# Shaping a minibinder against a CsgD family regulator

The starting design was a 93-residue minibinder that set two helices against a CsgD family DNA-binding transcriptional regulator from Aureimonas jatrophae. All structures and outcomes here were computed, and none was confirmed by experiment.

Target sequence: MQESQRRSEVELPTVEDMRTAWGMTPAESRLAVLMLKPMSLQDASRHLGISIETARTHLKALFAKTQTNRQAELVIRLLATARQ

Starting design: SEEEQRRRDIAILQALLNDVRSIDSLLRNDAMEPEELERDIKGTMKLVKAAKREMPAYPGAAQKLYNDLERLLRRLRRKMRGEPPEEEEEEEQ

The predicted pose of the binder on its target:
Amino acid sequence: MQESQRRSEVELPTVEDMRTAWGMTPAESRLAVLMLKPMSLQDASRHLGISIETARTHLKALFAKTQTNRQAELVIRLLATARQ
Amino acid sequence: SEEEQRRRDIAILQALLNDVRSIDSLLRNDAMEPEELERDIKGTMKLVKAAKREMPAYPGAAQKLYNDLERLLRRLRRKMRGEPPEEEEEEEQ
């Protein structure tokens, strides 16, 4: 066992990591985790069972909380969080 | 690890593709102020250039994204000048 506090998903942040670091709501956190995967926003909305418009609303909130303006900046910043 | 780096690279490239698709939709629907959209396009182009440098395993994907953004920028600038949407070759020099 490497380090006792390492997660099996050491390269990707969890929902808990997102909530702690950025103050995301549960809905926002679920979208944020999916945005770290190679899927479109439309695919992510389908996976979550929400409309694309609702997903865009969550995305806007994520931009505000992470001080980013686009999905690529958001993803880069969220990936840096996973490295803690 | 190389697998970790690959996952990060792919996630970033997919996010860039999502941004390009969002820009395309906003432009077609006149859903954002032109000057704000121009800033989005330029900001996204800077990220694509960085991806080309930092992700040598995906040069075709990065180049395609950049070409798409150049096309969208030209189309936006035509709208800002009051010109009709381009219906044919945008490759004419």
């Amino acid at each position: 066992m490497q380090e006792s506090q390492r997660r099996s998903e050491v390269e990707l942040p969890t929902v808990e990591d997102m909530r702690t670091a950025w103050g995301m709501t549960p809905a926002e956190s679920r979208l944020a985790v999916l945005m770290l995967k190679p899927m479109s926003l439309q695919d992510a909305s389908r996976h979550l069972g929400i409309s694309i418009e609702t997903a865009r609303t969550h995305l806007k909130a994520l931009f505000a909380k992470t001080q980013t303006n686009r999905q690529a900046e958001l993803v880069i910043r969220l990936l840096a969080t996973a490295r803690q | 690890s190389e697998e970790e780096q690959r996952r990060r690279d792919i996630a970033i490239l997919q996010a860039l593709l999502n941004d390009v698709r969002s820009i395309d939709s906003l432009l077609r629907n006149d859903a954002m102020e032109p000057e704000e959209l121009e800033r989005d396009i330029k900001g996204t182009m800077k990220l694509v250039k960085a991806a080309k440098r930092e992700m040598p395993a995906y040069p075709g994907a990065a180049q395609k994204l950049y070409n798409d953004l150049e096309r969208l920028l030209r189309r936006l600038r035509r709208k800002m000048r009051g010109e009709p949407p381009e219906e044919e070759e945008e490759e004419e020099q």

The binder's first helix ran from target E11, across a largely nonpolar patch (L36, P38, A72, V75, I76 and L79), to the start of a target helix at Q71. Its second helix gathered D40, T44 and L47 around R70 in the adjoining target loop. Each new design was made from, and compared with, the best one so far, called the working design.

## Design 1

The first replacement was E to A at position 4, in the first helix, where the glutamate had rested against target E11. This likely made a tighter binder than the start, by prediction, and it became the working design. A4 still touched target E11, and binder L47 gained contact with target E73. Removing one of two neighboring negative charges probably relieved repulsion.

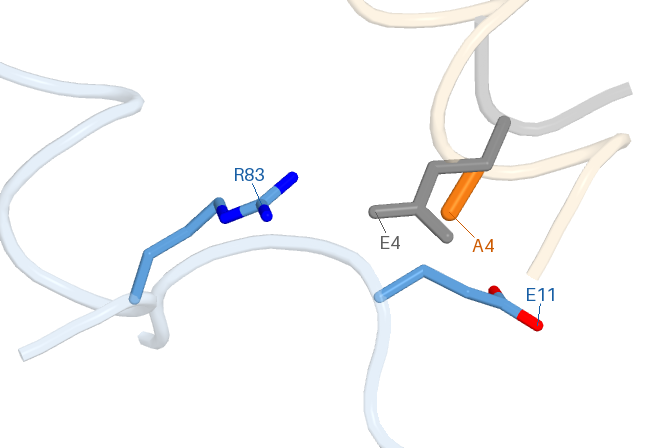
E to A at position 4 near target E11 and R83, with the old side chain gray, the new one orange and target residues blue. Throughout, dashed lines are the polar contacts of just the one model drawn; only those that persist from model to model count as bonds in the text.

## Design 2

A to M at position 15 changed a first-helix residue nestled against target Q71, A72 and V75. It severely impaired predicted binding and was dropped. The binder could no longer be placed reliably, plausibly because methionine was too long for a space that fitted a methyl group.

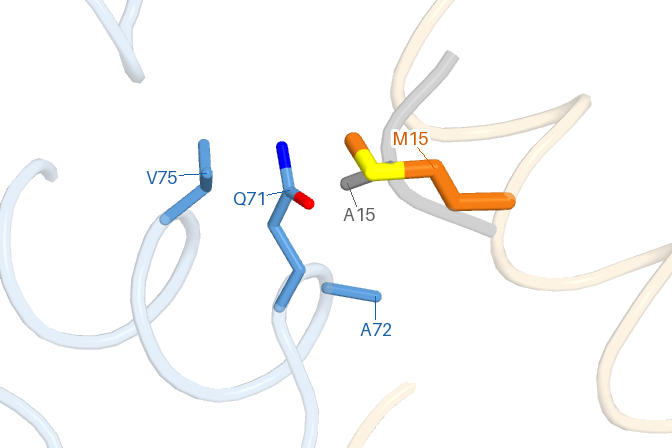
A to M at position 15, with target Q71, A72 and V75.

## Design 3

This design combined N to K at position 18, D to S at 19 and D to E at 40. Binder N18 had hydrogen-bonded to the backbone of target M39, and D19 to that of target Q71 and A72, while D40 formed a salt bridge with target R70. The computed result was a large loss in affinity, so the working design stood.

K18 and E40 preserved their predecessors' interactions, but S19 only grazed target A72, and binder T44 lost its hydrogen bond to target R70. Aspartate suits the exposed backbone NH groups at the start of a helix, so its loss at 19 was the likeliest cause, though not an isolated one.

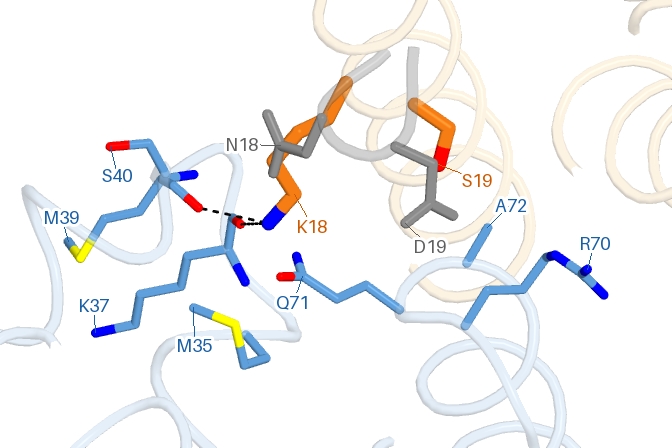
N to K at position 18 and D to S at 19, with target K37, M39, Q71 and A72.

## Design 4

Next came S to Q at position 1, A to R at 11 and A to G at 15. Binder S1 had brushed target E11, A11 had lightly touched target L36, V75 and L79, and A15 sat against target Q71, A72 and V75. Binding was expected to be far weaker than the working design's, and the set was discarded. No dependable arrangement emerged. A bulky charge beside nonpolar residues, or the missing methyl at 15, could have been responsible.

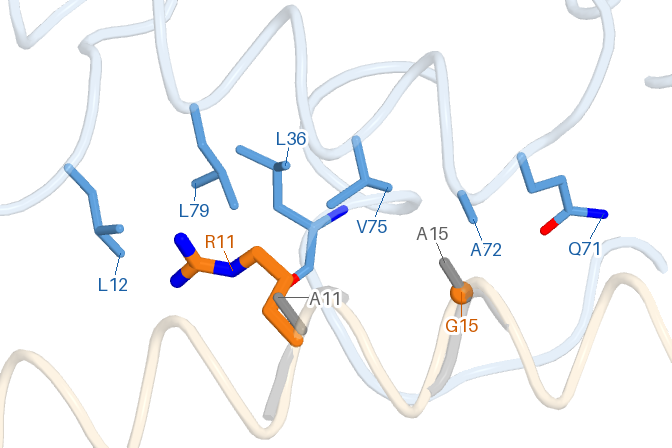
A to G at position 15 and A to R at 11, overlaid on the working design's pose, with target L36, A72, V75 and L79.

## Design 5

The replacements were R to W at position 8, A to I at 15 and G to D at 43. Binder R8 had lain against target L79 near R83, A15 against target Q71, A72 and V75, and G43 at the edge of target R70. With these in place, modelled engagement was far worse, and none was kept. The binding geometry was uncertain, but crowding at 15 would fit design 2.

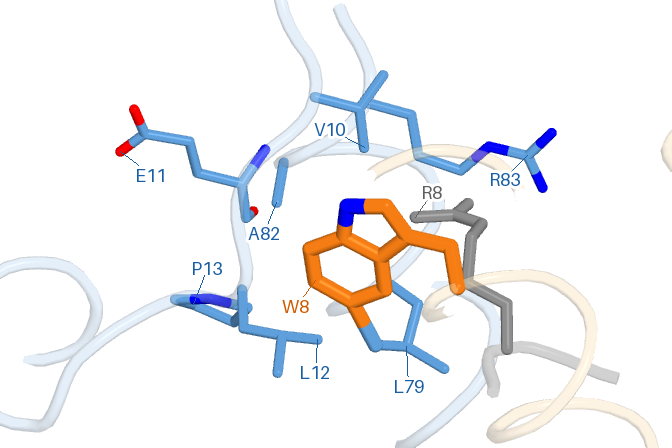
R to W at position 8, with target L12, L79 and R83.

## Design 6

D to E at position 19 came with G to A at 43 and L to A at 47. Binder D19 had bonded to the target backbone, G43 had skimmed target R70, and L47 had leaned on target R70, A72 and E73. The prediction was a looser binder, which was set aside.

E19 kept the backbone bonds, but A47 hardly reached target R70. The binder shifted, with N18 gaining contacts along target K37 to M39 while R8 and I12 left target L79. Either the longer acid or the lost leucine bulk might have caused the shift.

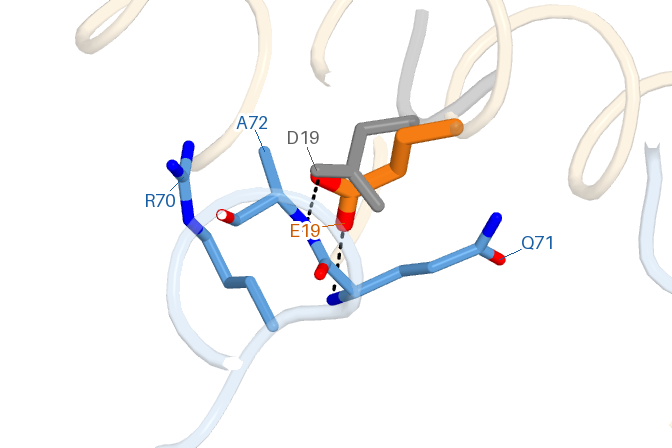
D to E at position 19, with target R70, Q71 and A72.

## Design 7

This design carried R to L at position 8, Q to E at 14 and L to I at 47. The old residues had touched target L79, target P38 and the target's R70 region, respectively. The combination greatly impaired computed binding and was dropped. Without a trustworthy structure, the contacts offered no explanation.

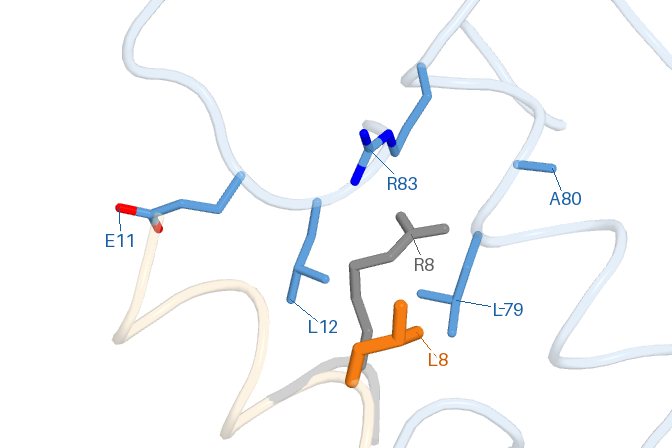
R to L at position 8, overlaid on the working design's pose, with target L12, L79 and R83.

## Design 8

D to Y at position 19, R to Q at 39 and L to Y at 47 all altered residues touching target R70, R39 only faintly. The prediction pointed to a large loss in affinity, and the working design stayed. The binder found no settled placement. Two aromatic rings may have crowded this region, and tyrosine was unlikely to reproduce aspartate's bonds to the target backbone.

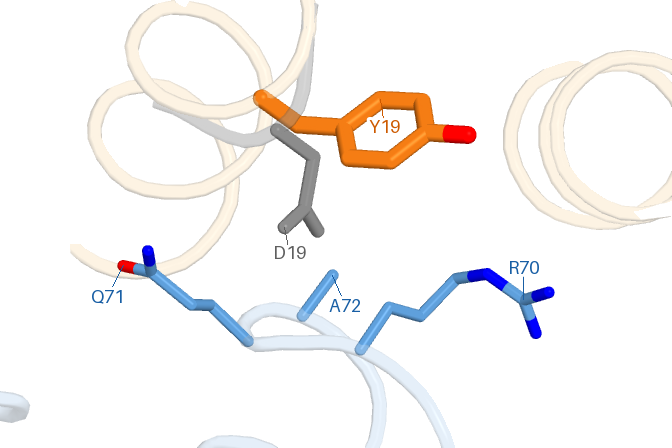
D to Y at position 19, overlaid on the working design's pose, with target R70, Q71 and A72.

## Design 9

Here the replacements were S to E at position 1, N to I at 18 and D to A at 19. Binder S1 had grazed target E11, while N18 and D19 hydrogen-bonded to the target backbone. Expected binding was much weaker, so none was retained. The complex was poorly defined, perhaps because isoleucine and alanine side chains cannot form hydrogen bonds.

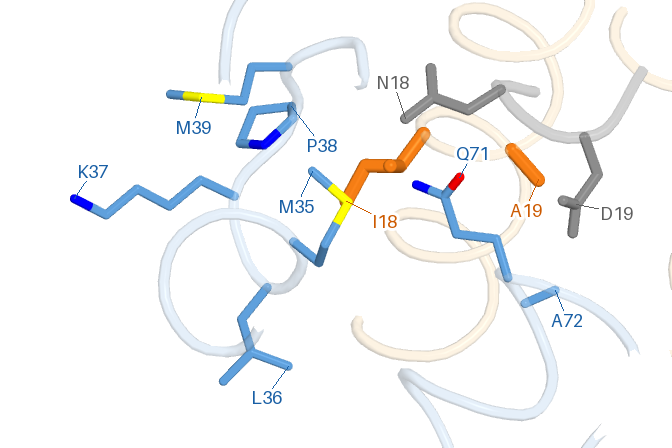
N to I at position 18 and D to A at 19, with target M39, Q71 and A72.

## Design 10

A to G at position 15, now alone, removed the methyl group facing target Q71, A72 and V75. With glycine there, predicted engagement was far worse, and alanine stayed. No reliable placement was found. Glycine probably left a gap and loosened the helix. Together with design 2, this suggested a site intolerant of both added and lost bulk.

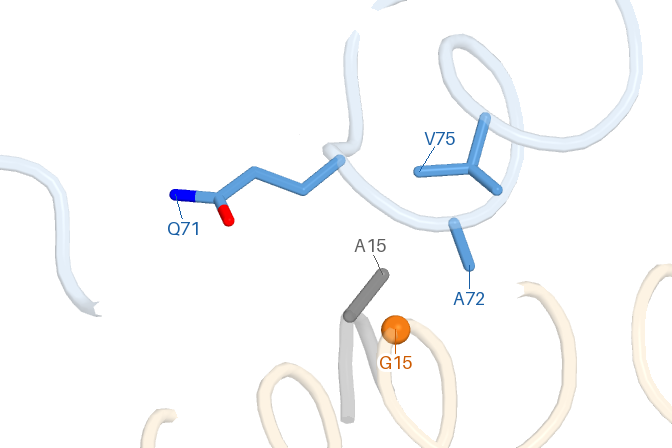
A to G at position 15, with target Q71, A72 and V75.

## Design 11

This design joined A to M at position 4, D to Q at 19 and R to V at 39. Binder A4 had touched target E11, D19 had bonded to target Q71 and A72, and R39 had brushed target R70. It was modelled as a far looser binder and discarded. Its geometry was unresolved, though a longer, neutral residue at 19 was a reasonable suspect.

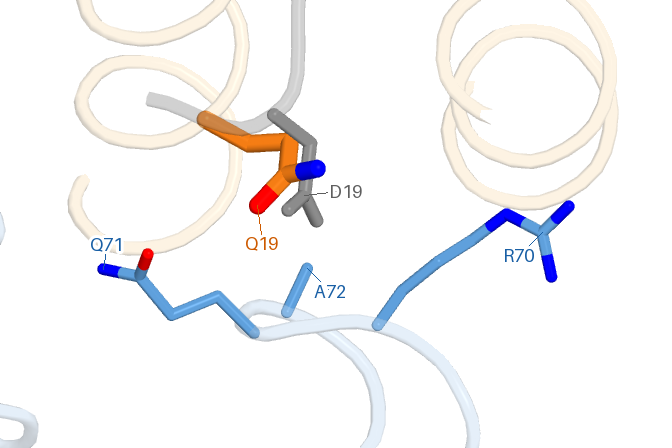
D to Q at position 19, with target R70, Q71 and A72.

## Design 12

Glutamates entered the first helix through R to E at position 7, Q to E at 14 and D to E at 19. Binder R7 had formed a salt bridge with target E11, Q14 had rested on target P38, and D19 had bonded to the target backbone. Predicted binding fell sharply, and the working design stood.

No credible complex resulted. Because E19 had allowed one in design 6, the other replacements probably contributed, for example through repulsion between binder E7 and target E11.

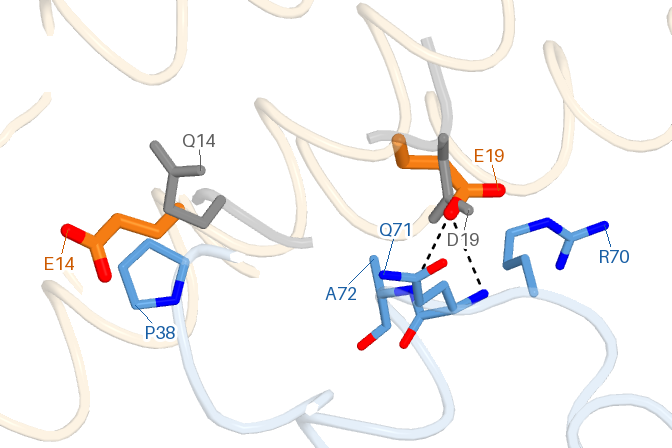
D to E at position 19 and Q to E at 14, with target P38, R70, Q71 and A72.

## Design 13

S to R at position 1 and A to F at 4 changed residues beside target E11, while L to I at 47 changed one against target R70, A72 and E73. The computed reading was a probable loss in affinity, and the set was dropped. R1 made no lasting contact, F4 reached target E9 as well as E11, and I47 kept leucine's partners. These contacts did not explain the loss.

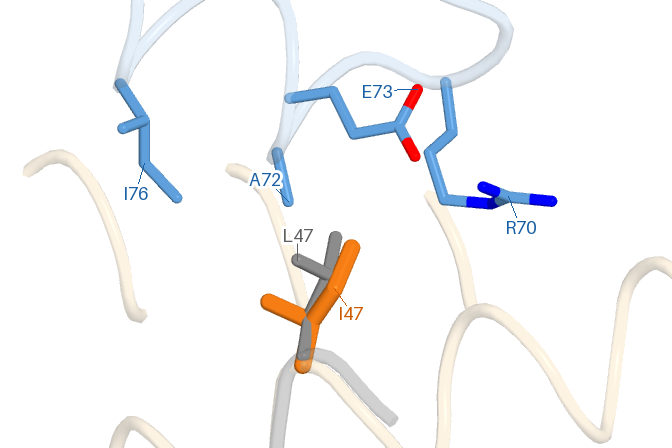
L to I at position 47, with target R70, A72, E73 and I76.

## Design 14

The replacements were Q to N at position 5, R to Q at 8 and A to T at 15. Binder Q5 had skimmed target R83, R8 had lain on target L79, and A15 had faced target Q71, A72 and V75. Binding was expected to be far weaker, and nothing was carried forward. The binder's position was uncertain, but threonine's branched, polar side chain may have fitted poorly at 15.

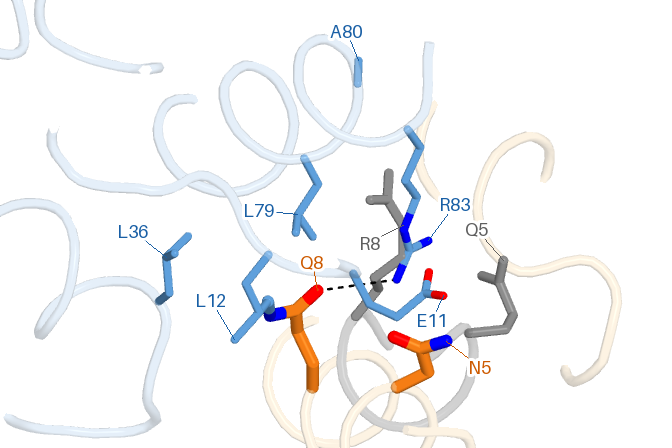
R to Q at position 8 and Q to N at 5, with target L79 and R83.

## Design 15

This design combined R to A at position 7, Q to N at 14 and D to F at 40. Binder R7 and D40 had formed salt bridges with target E11 and R70, respectively, and Q14 had touched target P38. With these in place, modelled engagement was better, and this became the working design.

A7 had no consistent partner. N14 kept target P38 and added a hydrogen bond to the backbone of target K37. F40 lay against target N69 and R70, and the binder backbone at 40 and 43 hydrogen-bonded to that arginine, although binder L47 left target E73. Aromatic rings pair well with arginine, so the new contacts plausibly outweighed the lost salt bridges, but no single replacement could be credited.

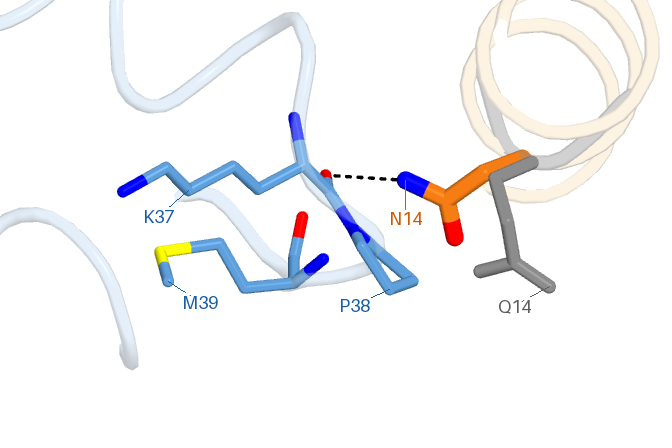
Q to N at position 14, with target K37, P38 and M39.

## Design 16

Next came L to S at position 16, N to M at 18 and L to M at 47. Binder L16 had touched target A72, N18 had hydrogen-bonded to target M39 and Q71, and L47 had met target R70. The prediction was a much looser binder, which was discarded. It could not be placed with confidence, possibly because both nonpolar bulk at 16 and hydrogen bonding at 18 were removed.

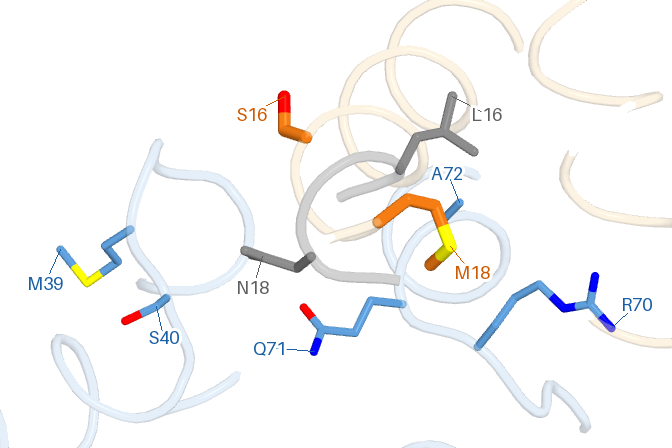
N to M at position 18 and L to S at 16, overlaid on the working design's pose, with target M39, Q71 and A72.

## Design 17

F to I at position 40 exchanged the ring lying against target N69 and R70 for a branched side chain. It impaired predicted binding, so phenylalanine stayed. I40 only grazed those two residues, suggesting that the ring's reach and flat face mattered beyond its nonpolar character.

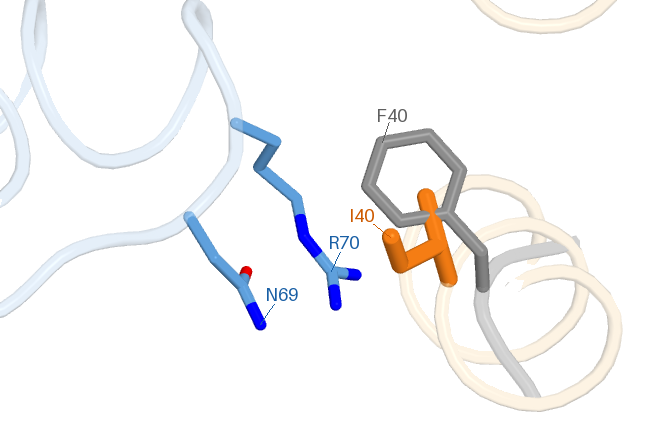
F to I at position 40, with target N69 and R70.

## Design 18

The replacements were M to G at position 32, T to D at 44 and E to I at 92. Binder T44, in the second helix, had hydrogen-bonded to target R70, while the other two sat in loops without regular target contact. The computed reading was a probable gain in affinity, and all three entered the working design.

D44 lay against target R70 and formed a salt bridge with it, while G32 and I92 remained unengaged. Binder G43 lost its bond to target R70, and L47 traded that residue for target I76. The new charge pair was the most plausible cause, though it was not tested alone.

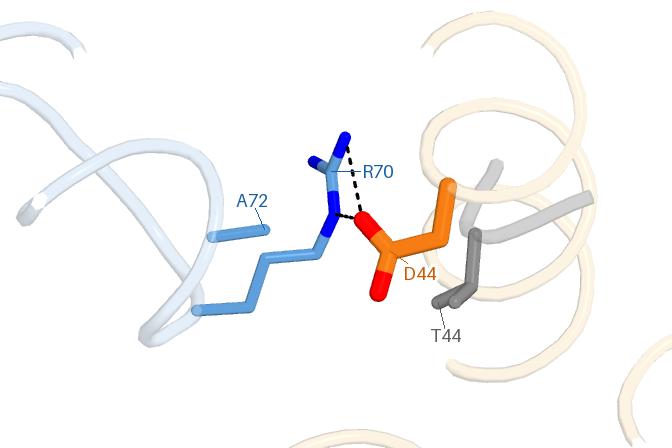
T to D at position 44, with target R70 and A72.

## Design 19

D to E at position 19, this time alone, lengthened the acid that touched target R70 and Q71 and bonded to the backbone of Q71 and A72. Expected binding was far weaker than the working design's, so aspartate stayed.

E19 gained a salt bridge with target R70 but lost the bond to target A72. Binder N18 also lost its bond to target Q71, and D44 its close packing with target R70. The extra methylene apparently fitted only at a cost to neighboring contacts, as it may have in design 6.

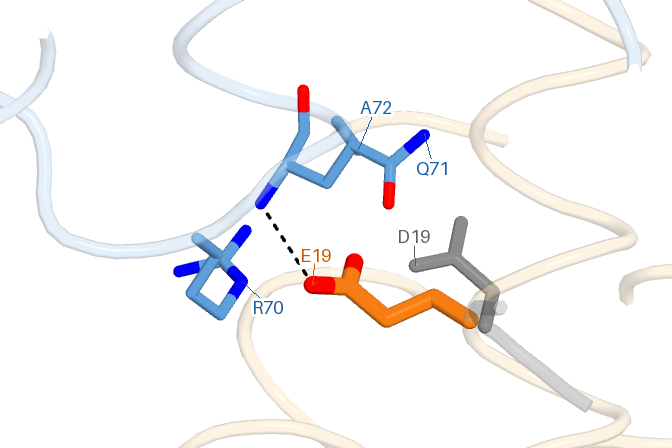
D to E at position 19, with target R70, Q71 and A72.

## What the target wants from a binder

Design 18 was the best overall, with a confidently modelled interface and far better predicted binding than the start. It carried E to A at position 4, R to A at 7, Q to N at 14, M to G at 32, D to F at 40, T to D at 44 and E to I at 92.

Final design: SEEAQRARDIAILNALLNDVRSIDSLLRNDAGEPEELERFIKGDMKLVKAAKREMPAYPGAAQKLYNDLERLLRRLRRKMRGEPPEEEEEEIQ

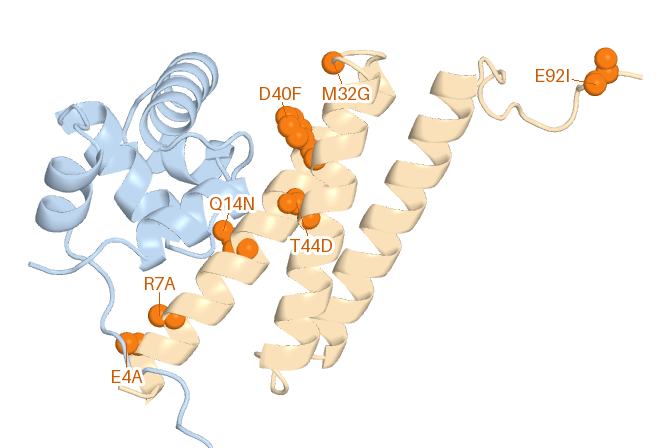
The final complex, with the target pale blue, the binder pale orange and side chains that differ from the start as orange spheres.

On the binder's first helix, the predictions favored alanine at 15, fitted against target Q71, A72 and V75, and aspartate at 19, bonded to the backbone of target Q71 and A72. They also favored alanine over an acid at 4, beside target E11. Less directly supported were asparagines at 14 and 18 for the target backbone at K37 and M39, and nonpolar residues at 11, 12 and 16 for the nonpolar patch.

On the second helix, the predictions favored surrounding target R70 with an aromatic ring at 40 and, probably, an acid at 44, with leucine retained nearby at 47. They argued against enlarging or shrinking residue 15, trading the ring at 40 for isoleucine, or replacing the aspartate at 19, even with glutamate.